Designing a helical minibinder against a bacterial IraD/Gp25-like domain

A tryptophan at the end of a helix is the landmark of this site on a bacterial IraD/Gp25-like domain-containing protein, where it shares the surface with a tyrosine, a phenylalanine and several charged residues. The binder is a 69-residue minibinder that meets it with two helices. All structures here are computed, and every effect on binding is a model's judgment of the interface, not a measurement.

Target sequence: MSGNESFLGTGFSFPISVDNTGNIAQSRYENSIADSIHIILSTSRGERVMRPDFGCNLNDLVFAPNNARTLALAKHYVEEALTRWEHRIVLQDVSVQSDPDRENQINVKIRYLVRSVNTYFNMVYPFYLERGELDTQSQLG

Starting binder sequence: PNTEPITVTMTFDEVELLDTIVQEKIDELDNQVQAYKAAGDDPEKLKELEEQYDIALDAHRNLLLAMAQ

The two are predicted to dock like this:
Amino acid sequence: MSGNESFLGTGFSFPISVDNTGNIAQSRYENSIADSIHIILSTSRGERVMRPDFGCNLNDLVFAPNNARTLALAKHYVEEALTRWEHRIVLQDVSVQSDPDRENQINVKIRYLVRSVNTYFNMVYPFYLERGELDTQSQLG
Amino acid sequence: PNTEPITVTMTFDEVELLDTIVQEKIDELDNQVQAYKAAGDDPEKLKELEEQYDIALDAHRNLLLAMAQ
């Protein structure tokens, strides 16, 4: 909840008026990295026939219980995916915590160094869990 | 410059290799842009490098999107 300057620094790279001016290459670079991270983390891998390995196994956790093991797995899957596919950053920390207000949400907090500017950025990626109906059906039934 | 998109057909492996190459080129261009900005003595070259840089960033994003499909 305390999304201090950290969240502002990643979620809202202003303004992405680009291109014909050429004066905002740095902001465009940072936005390109943020876009890449979102694409990587939101892309499922491993469930399609003849599947490429691009993406993140985070989506394998969608039916997992919201517990410490799930948080640890999410951390590892995010670290693996970003290390594999986003080469312009040095991943500093991935911290995964259950959202205090939403039982089925975990928040992946990512701190990374952008090599070219030697500057740290922070990003929060929310991930939503769904109870496995088949696994919890007898309890709710 | 011509910004109209064209369509090509590639395998996933081809796109992955190209994306790796593009990411390496982006790092190279970023270093060059930073160096020429710091020196400040060749604005025409800087402009040329920044144009290549923008193109490489767009290419990377498109290759990522292709792999995500």

All substitutions are in the binder. Each mutant is made from, and compared with, the working design, meaning the best so far.

1. F12M+E16D+D27E+L65G ranks lower than the starting design. The model cannot place it reliably. Originally, binder F12 rests on target P52 and F54, E16 forms a salt bridge with target R84, and L65 covers target I39. Losing the ring and the leucine plausibly removes too much hydrophobic surface.

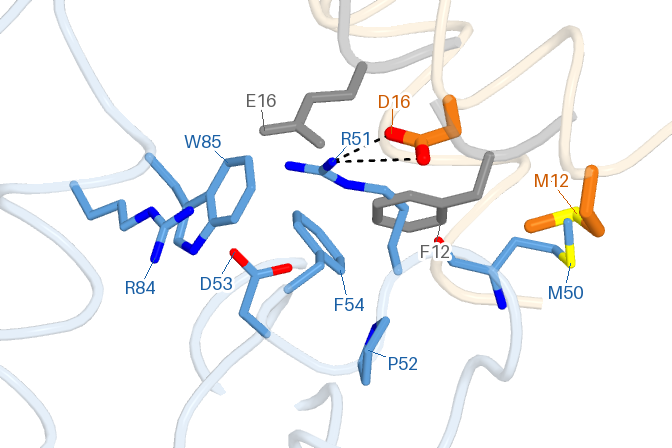
F12M and E16D near target P52, F54, R84 and W85, with old side chains gray, new ones orange and target residues blue. Each close-up shows one of several predicted models, with close polar atoms joined by dashes; the text counts only contacts that most of the models share.

2. E16A+N31V+Y53F+N62K comes out ahead in the prediction and becomes the working design. Binder A16 gives up the salt bridge but still touches target W85, while F53 lies against target A25 and Y29 as the tyrosine did. Neither the charge nor the hydroxyl appears essential. Positions 31 and 62 make no lasting contact, and the source of the gain is unclear.

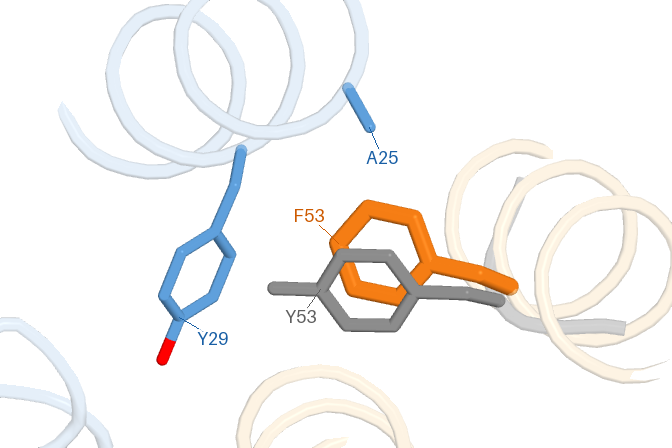
Y53F beside target A25 and Y29.

3. Q34L+K37A is more likely to bind, by the model, and is carried forward. Late in helix 1, binder K37 loses its hydrogen bond to target N23. The new alanine grazes target G22, and the leucine grazes target Q26 and V117. Such light contacts explain little, though this edge may prefer nonpolar side chains.

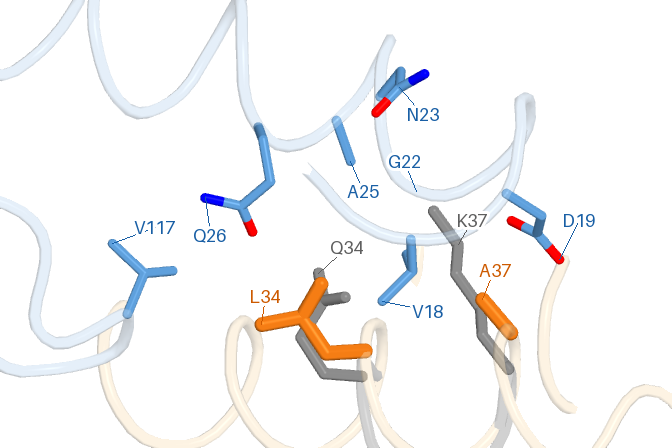
K37A and Q34L near target G22, N23, Q26 and V117.

4. T20L+Q23Y+V33I+M67W ranks far lower. No dependable complex emerges. In the working design, binder T20 touches target H87, and Q23 hydrogen-bonds to the backbone of target W85 and H87, an arrangement tyrosine is unlikely to reproduce. Tryptophan may also crowd the space that binder M67 fills against target F54 and W85.

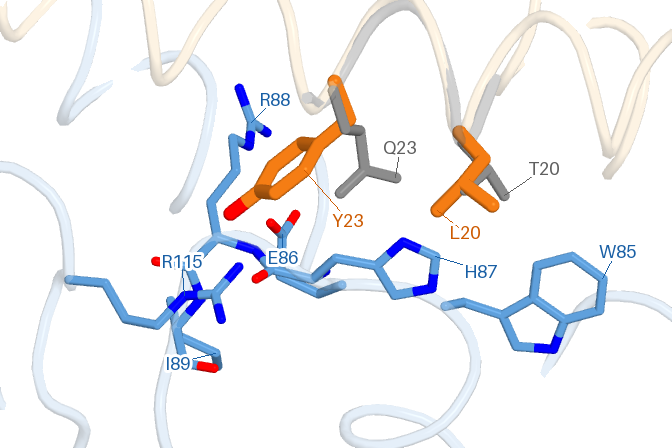
Q23Y and T20L overlaid on the working design's pose, near target W85, H87 and R88.

5. V33P+L46P+F53V+D54N is predicted to be deleterious. Binder position 46 loses target T21, position 53 loses target A25 and Y29, and neutral N54 cannot keep the salt bridge to target R28. A proline in each helix may also distort the scaffold, so there are several possible causes.

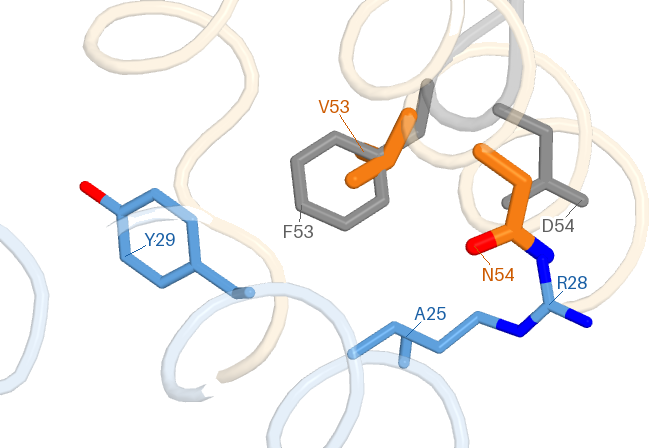
D54N and F53V facing target A25, R28 and Y29.

6. E50A+A68L comes out far behind in the prediction. Binder position 50 only brushes target T21 either way. At the end of helix 2, L68 keeps alanine's contacts with target T43 and F54, reaches target I39 and adds a backbone hydrogen bond to target R51. These added contacts do not explain the drop, although the bulk may disturb how the helix sits.

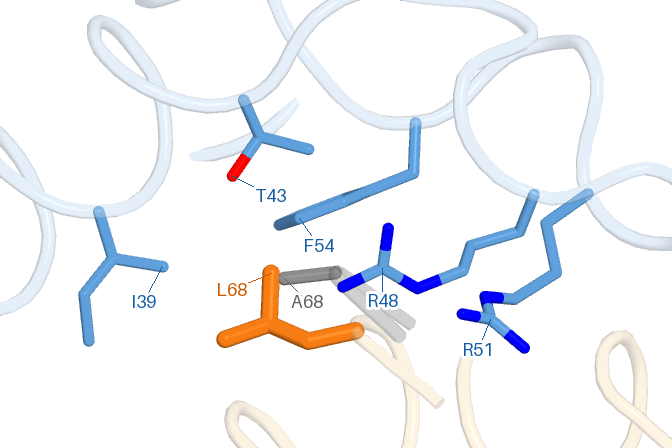
A68L among target I39, T43, R51 and F54.

7. V31E+V33I+L34E+L64I is predicted to be neutral and is not kept. The three helix 1 positions remain at the fringe of the interface. Binder I64 preserves leucine's contacts with target S36, I39 and F54 and adds target I40, suggesting that this hydrophobic patch accepts either isomer.

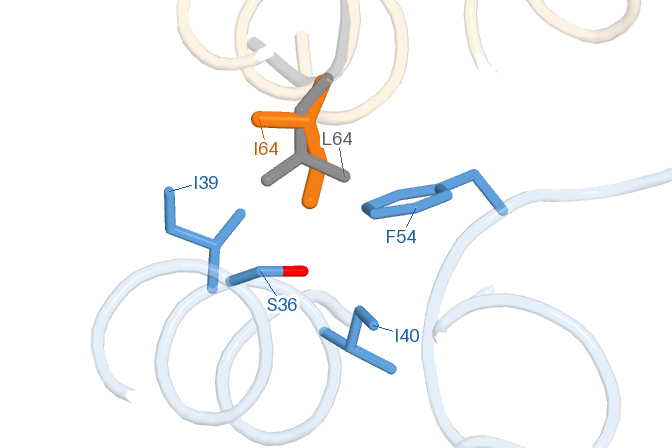
L64I against target S36, I39, I40 and F54.

8. A37V+E50T ranks higher and becomes the working design. Binder V37 settles against target G22, which alanine only grazed, while position 50 stays marginal. Glycine leaves the target backbone exposed, and a compact branched side chain may cover it well.

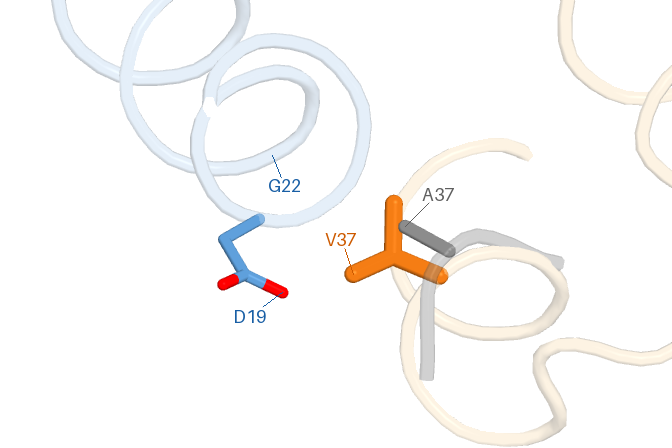
A37V near target D19 and G22.

9. F12M+V33A is much less likely to bind, by the model. Its placement is uncertain. Binder V33 had hardly any contact with target A25, whereas F12 sat among target P52, F54 and W85. The likelier cause is replacing a flat ring, well suited to proline and aromatic neighbors, with a flexible chain.

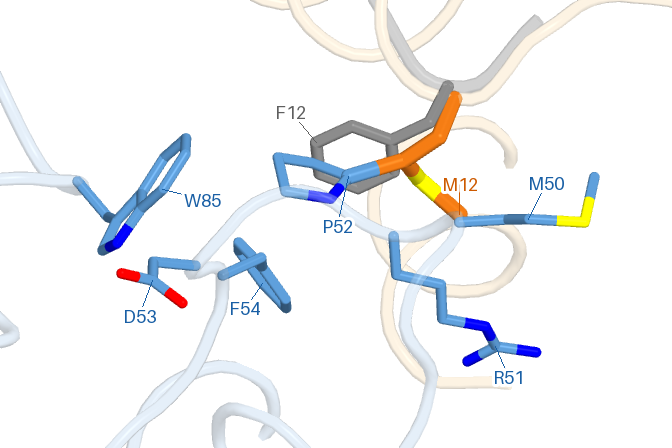
F12M near target P52, F54 and W85.

10. F12Y+M67E ranks far lower. The model finds no convincing arrangement. Both original binder residues touch target F54 and W85, so the mutant brings a hydroxyl and a negative charge to one hydrophobic cluster, where shedding their water would probably be costly.

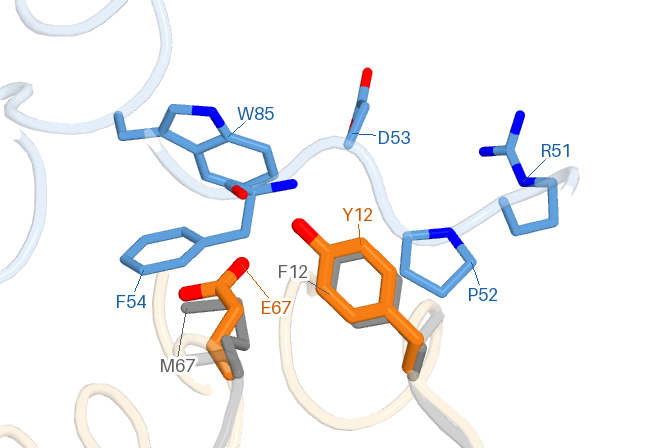
F12Y and M67E overlaid on the working design's pose, near target P52, F54 and W85.

11. I26M+L64Y is predicted to be strongly deleterious. The binder cannot be positioned with confidence. Its I26 had rested on target Y29, and its L64 on target S36, I39 and F54. Since isoleucine was tolerated at 64, the larger tyrosine may simply not fit, though methionine's share is unknown.

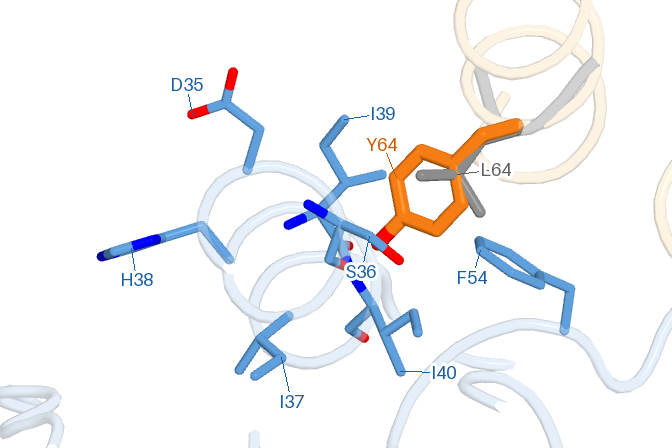
L64Y overlaid on the working design's pose, near target S36, I39 and F54.

12. H60N+A68M falls far behind in the prediction. No reliable complex is left to inspect. The mutant replaces binder H60, which hydrogen-bonds to target R88, and again enlarges the alanine beside target T43 and F54. Together with mutant 6, this suggests limited room at 68.

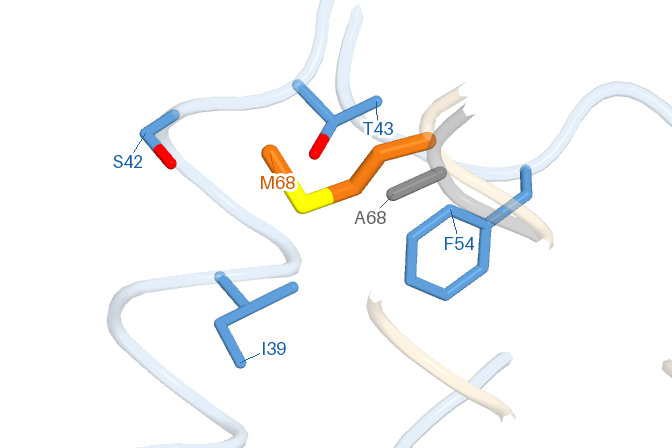
A68M near target I39, T43 and F54.

13. D13Y+V37Y ranks far lower. Binder Y13 newly reaches target P52, and Y37 keeps target G22 while hydrogen-bonding to target N20, but binder L34 loses its contact with target Q26. The contacts do not account for so large a fall; the two rings may shift helix 1.

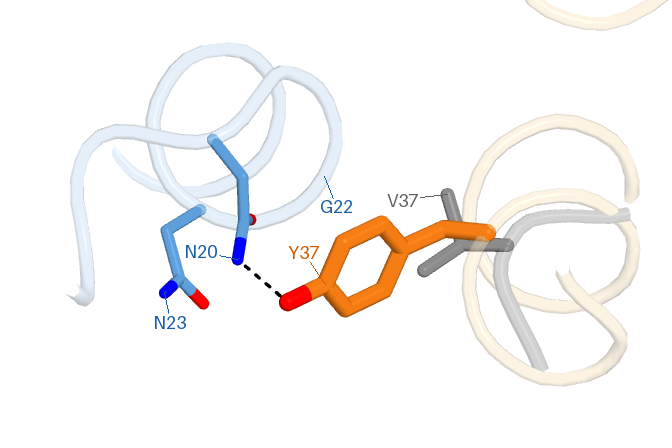
V37Y beside target N20, G22 and N23.

14. F12L+L57G is far less likely to bind, by the model. Its pose is unresolved. Leucine removes the ring facing target P52, F54 and W85, while glycine removes the side chain lying along target R28 and tends to destabilize a helix. Either could be responsible.

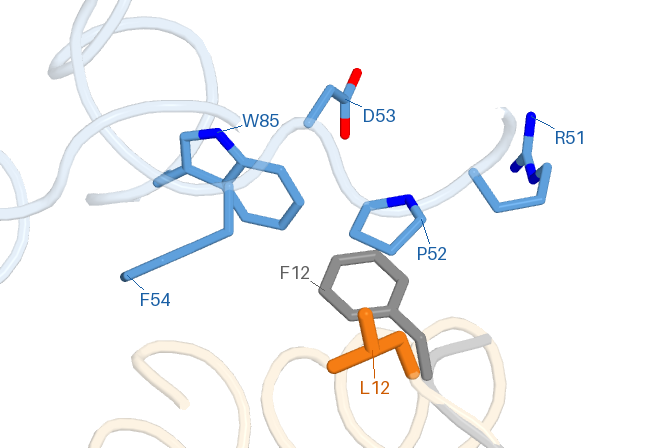
F12L overlaid on the working design's pose, near target P52, F54 and W85.

15. L57F+H60I also ranks far lower. The model again settles on no trustworthy placement. Phenylalanine may be too broad for leucine's place against target R28, and isoleucine cannot make histidine's hydrogen bond to target R88.

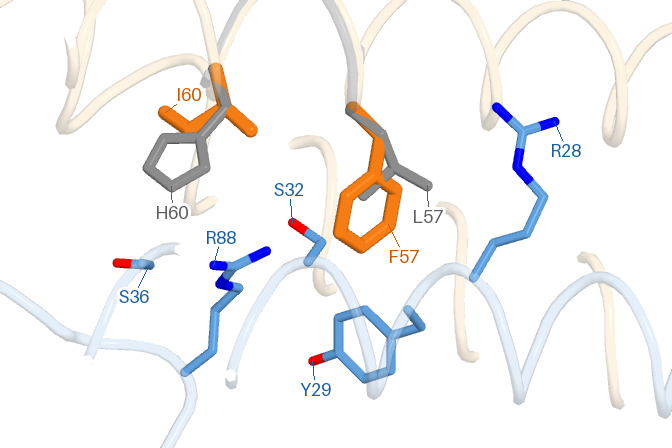
L57F and H60I overlaid on the working design's pose, near target R28, Y29 and R88.

16. D30I+M67L comes out far ahead in the prediction and becomes the working design. Binder I30 gives up aspartate's hydrogen bond to target S116 and lies against target A25 and Y29, while L67 keeps target F54 but leaves W85. Binder Q23 gains target R88, and L34 moves from target Q26 to G22. Replacing a charge with a hydrophobic group beside the target tyrosine is a plausible benefit, but neither substitution is tested alone.

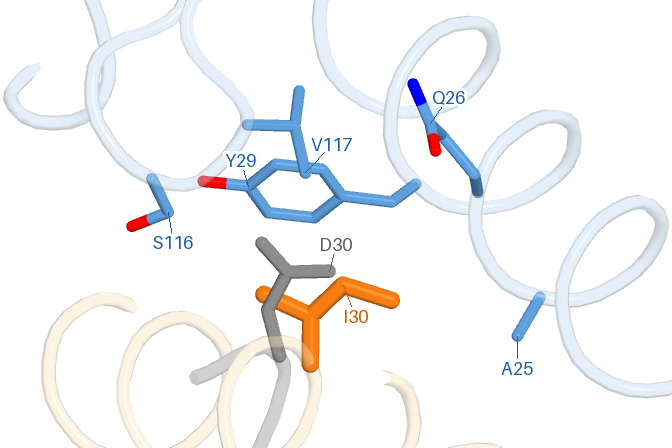
D30I near target A25, Y29 and S116.

17. F12Y+A16E+L34M+K45R ranks lower. Binder Y12 adds a hydrogen bond to the backbone of target F54, and E16 restores the salt bridge to target R84, with little change at 34 or 45. However, binder T20 leaves target H87, and Q23 loses its hydrogen bonds to the backbone of target W85 and H87. These losses appear to outweigh the new polar contacts.

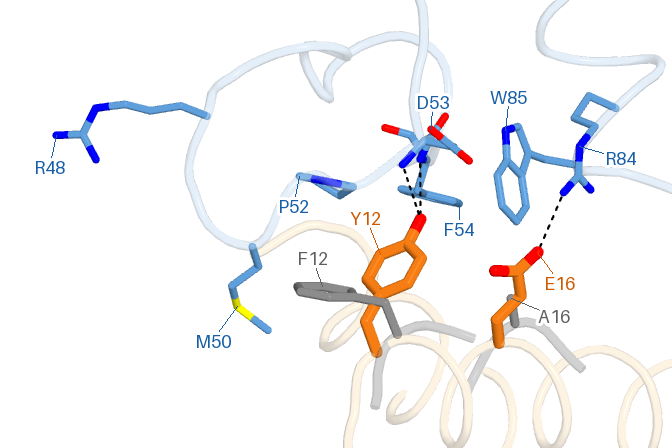
F12Y and A16E near target P52, F54, R84 and W85.

18. A16L+L57S is predicted to be strongly deleterious. Binder L16 still touches target W85 and S57 still touches target R28, which F53 now also reaches. Yet the same T20 and Q23 contacts disappear as in mutant 17. A larger residue at 16 may hold helix 1 away from the target loop, and serine offers the arginine less nonpolar surface.

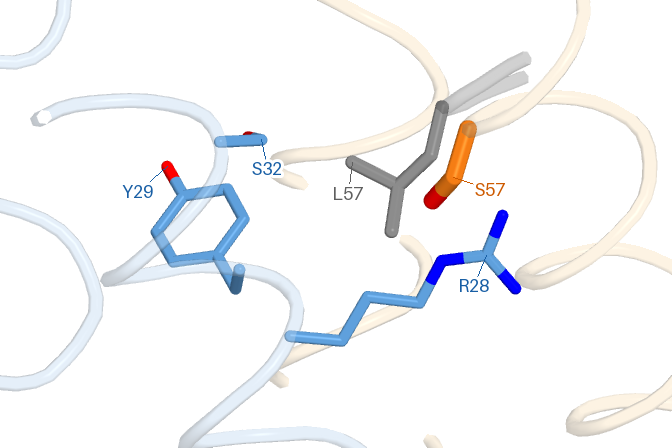
L57S near target R28, Y29 and S32.

19. I26G+L64I ranks about level and is not kept. Binder G26 nearly loses target Y29, but L57 picks it up, and D27 exchanges its contact with target R88 for a hydrogen bond to target S116. Binder I64 again adds target I40. Neighbors seem able to compensate for the missing side chain at 26.

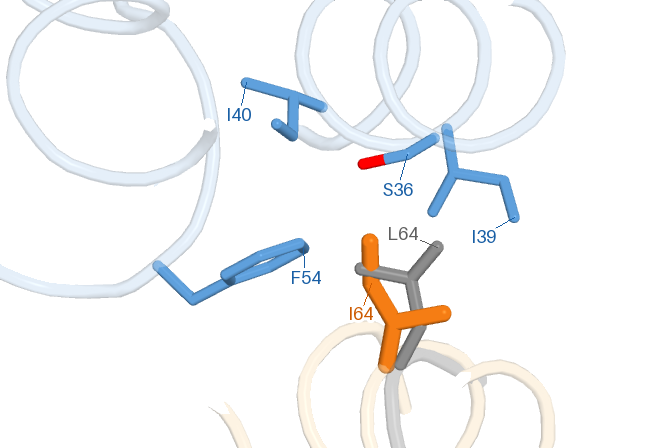
L64I beside target S36, I39, I40 and F54.

The best design overall is mutant 16, which ranks far above the start and has a confidently predicted interface. It carries E16A+D30I+N31V+Q34L+K37V+E50T+Y53F+N62K+M67L.

Final binder sequence: PNTEPITVTMTFDEVALLDTIVQEKIDELIVQVLAYVAAGDDPEKLKELTEQFDIALDAHRKLLLALAQ

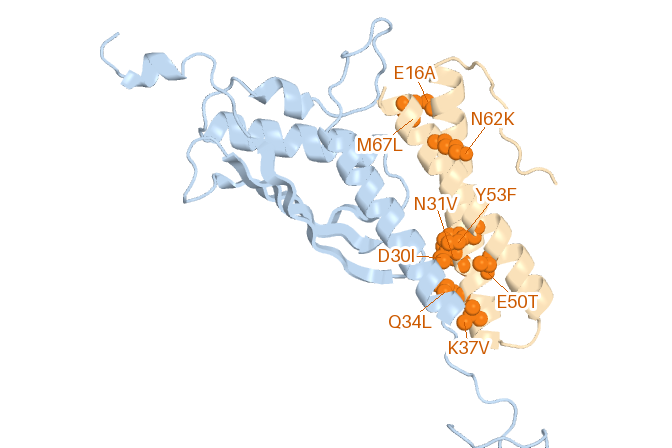
The final complex, with the target pale blue, the binder pale orange and side chains that differ from the start as orange spheres.

Because substitutions come in groups, preferences at single positions are inferences. The predictions favor closely fitted hydrophobic coverage of three target patches. Around target P52, F54, I39 and T43, they favor binder F12, leucine or isoleucine at 64, L65, L67 and a small A68. Target A25 and Y29 are well served by binder I30 and F53, and the edge around target G22 by L34 and V37.

The favored polar contacts are binder Q23 to the backbone of target W85 and H87, with a small A16 nearby, and salt bridges from binder D54 to target R28 and binder R61 to target D35. Binder L57 and H60 are best retained, although H60 has no steady contact in the final model.

The predictions argue against replacing F12, adding bulk at 16 or 68, placing large rings at 37, 64 or 67, bringing charge to 67 and putting proline in the helices. Extra contacts alone are no sign of a better design, particularly when those of Q23 are lost.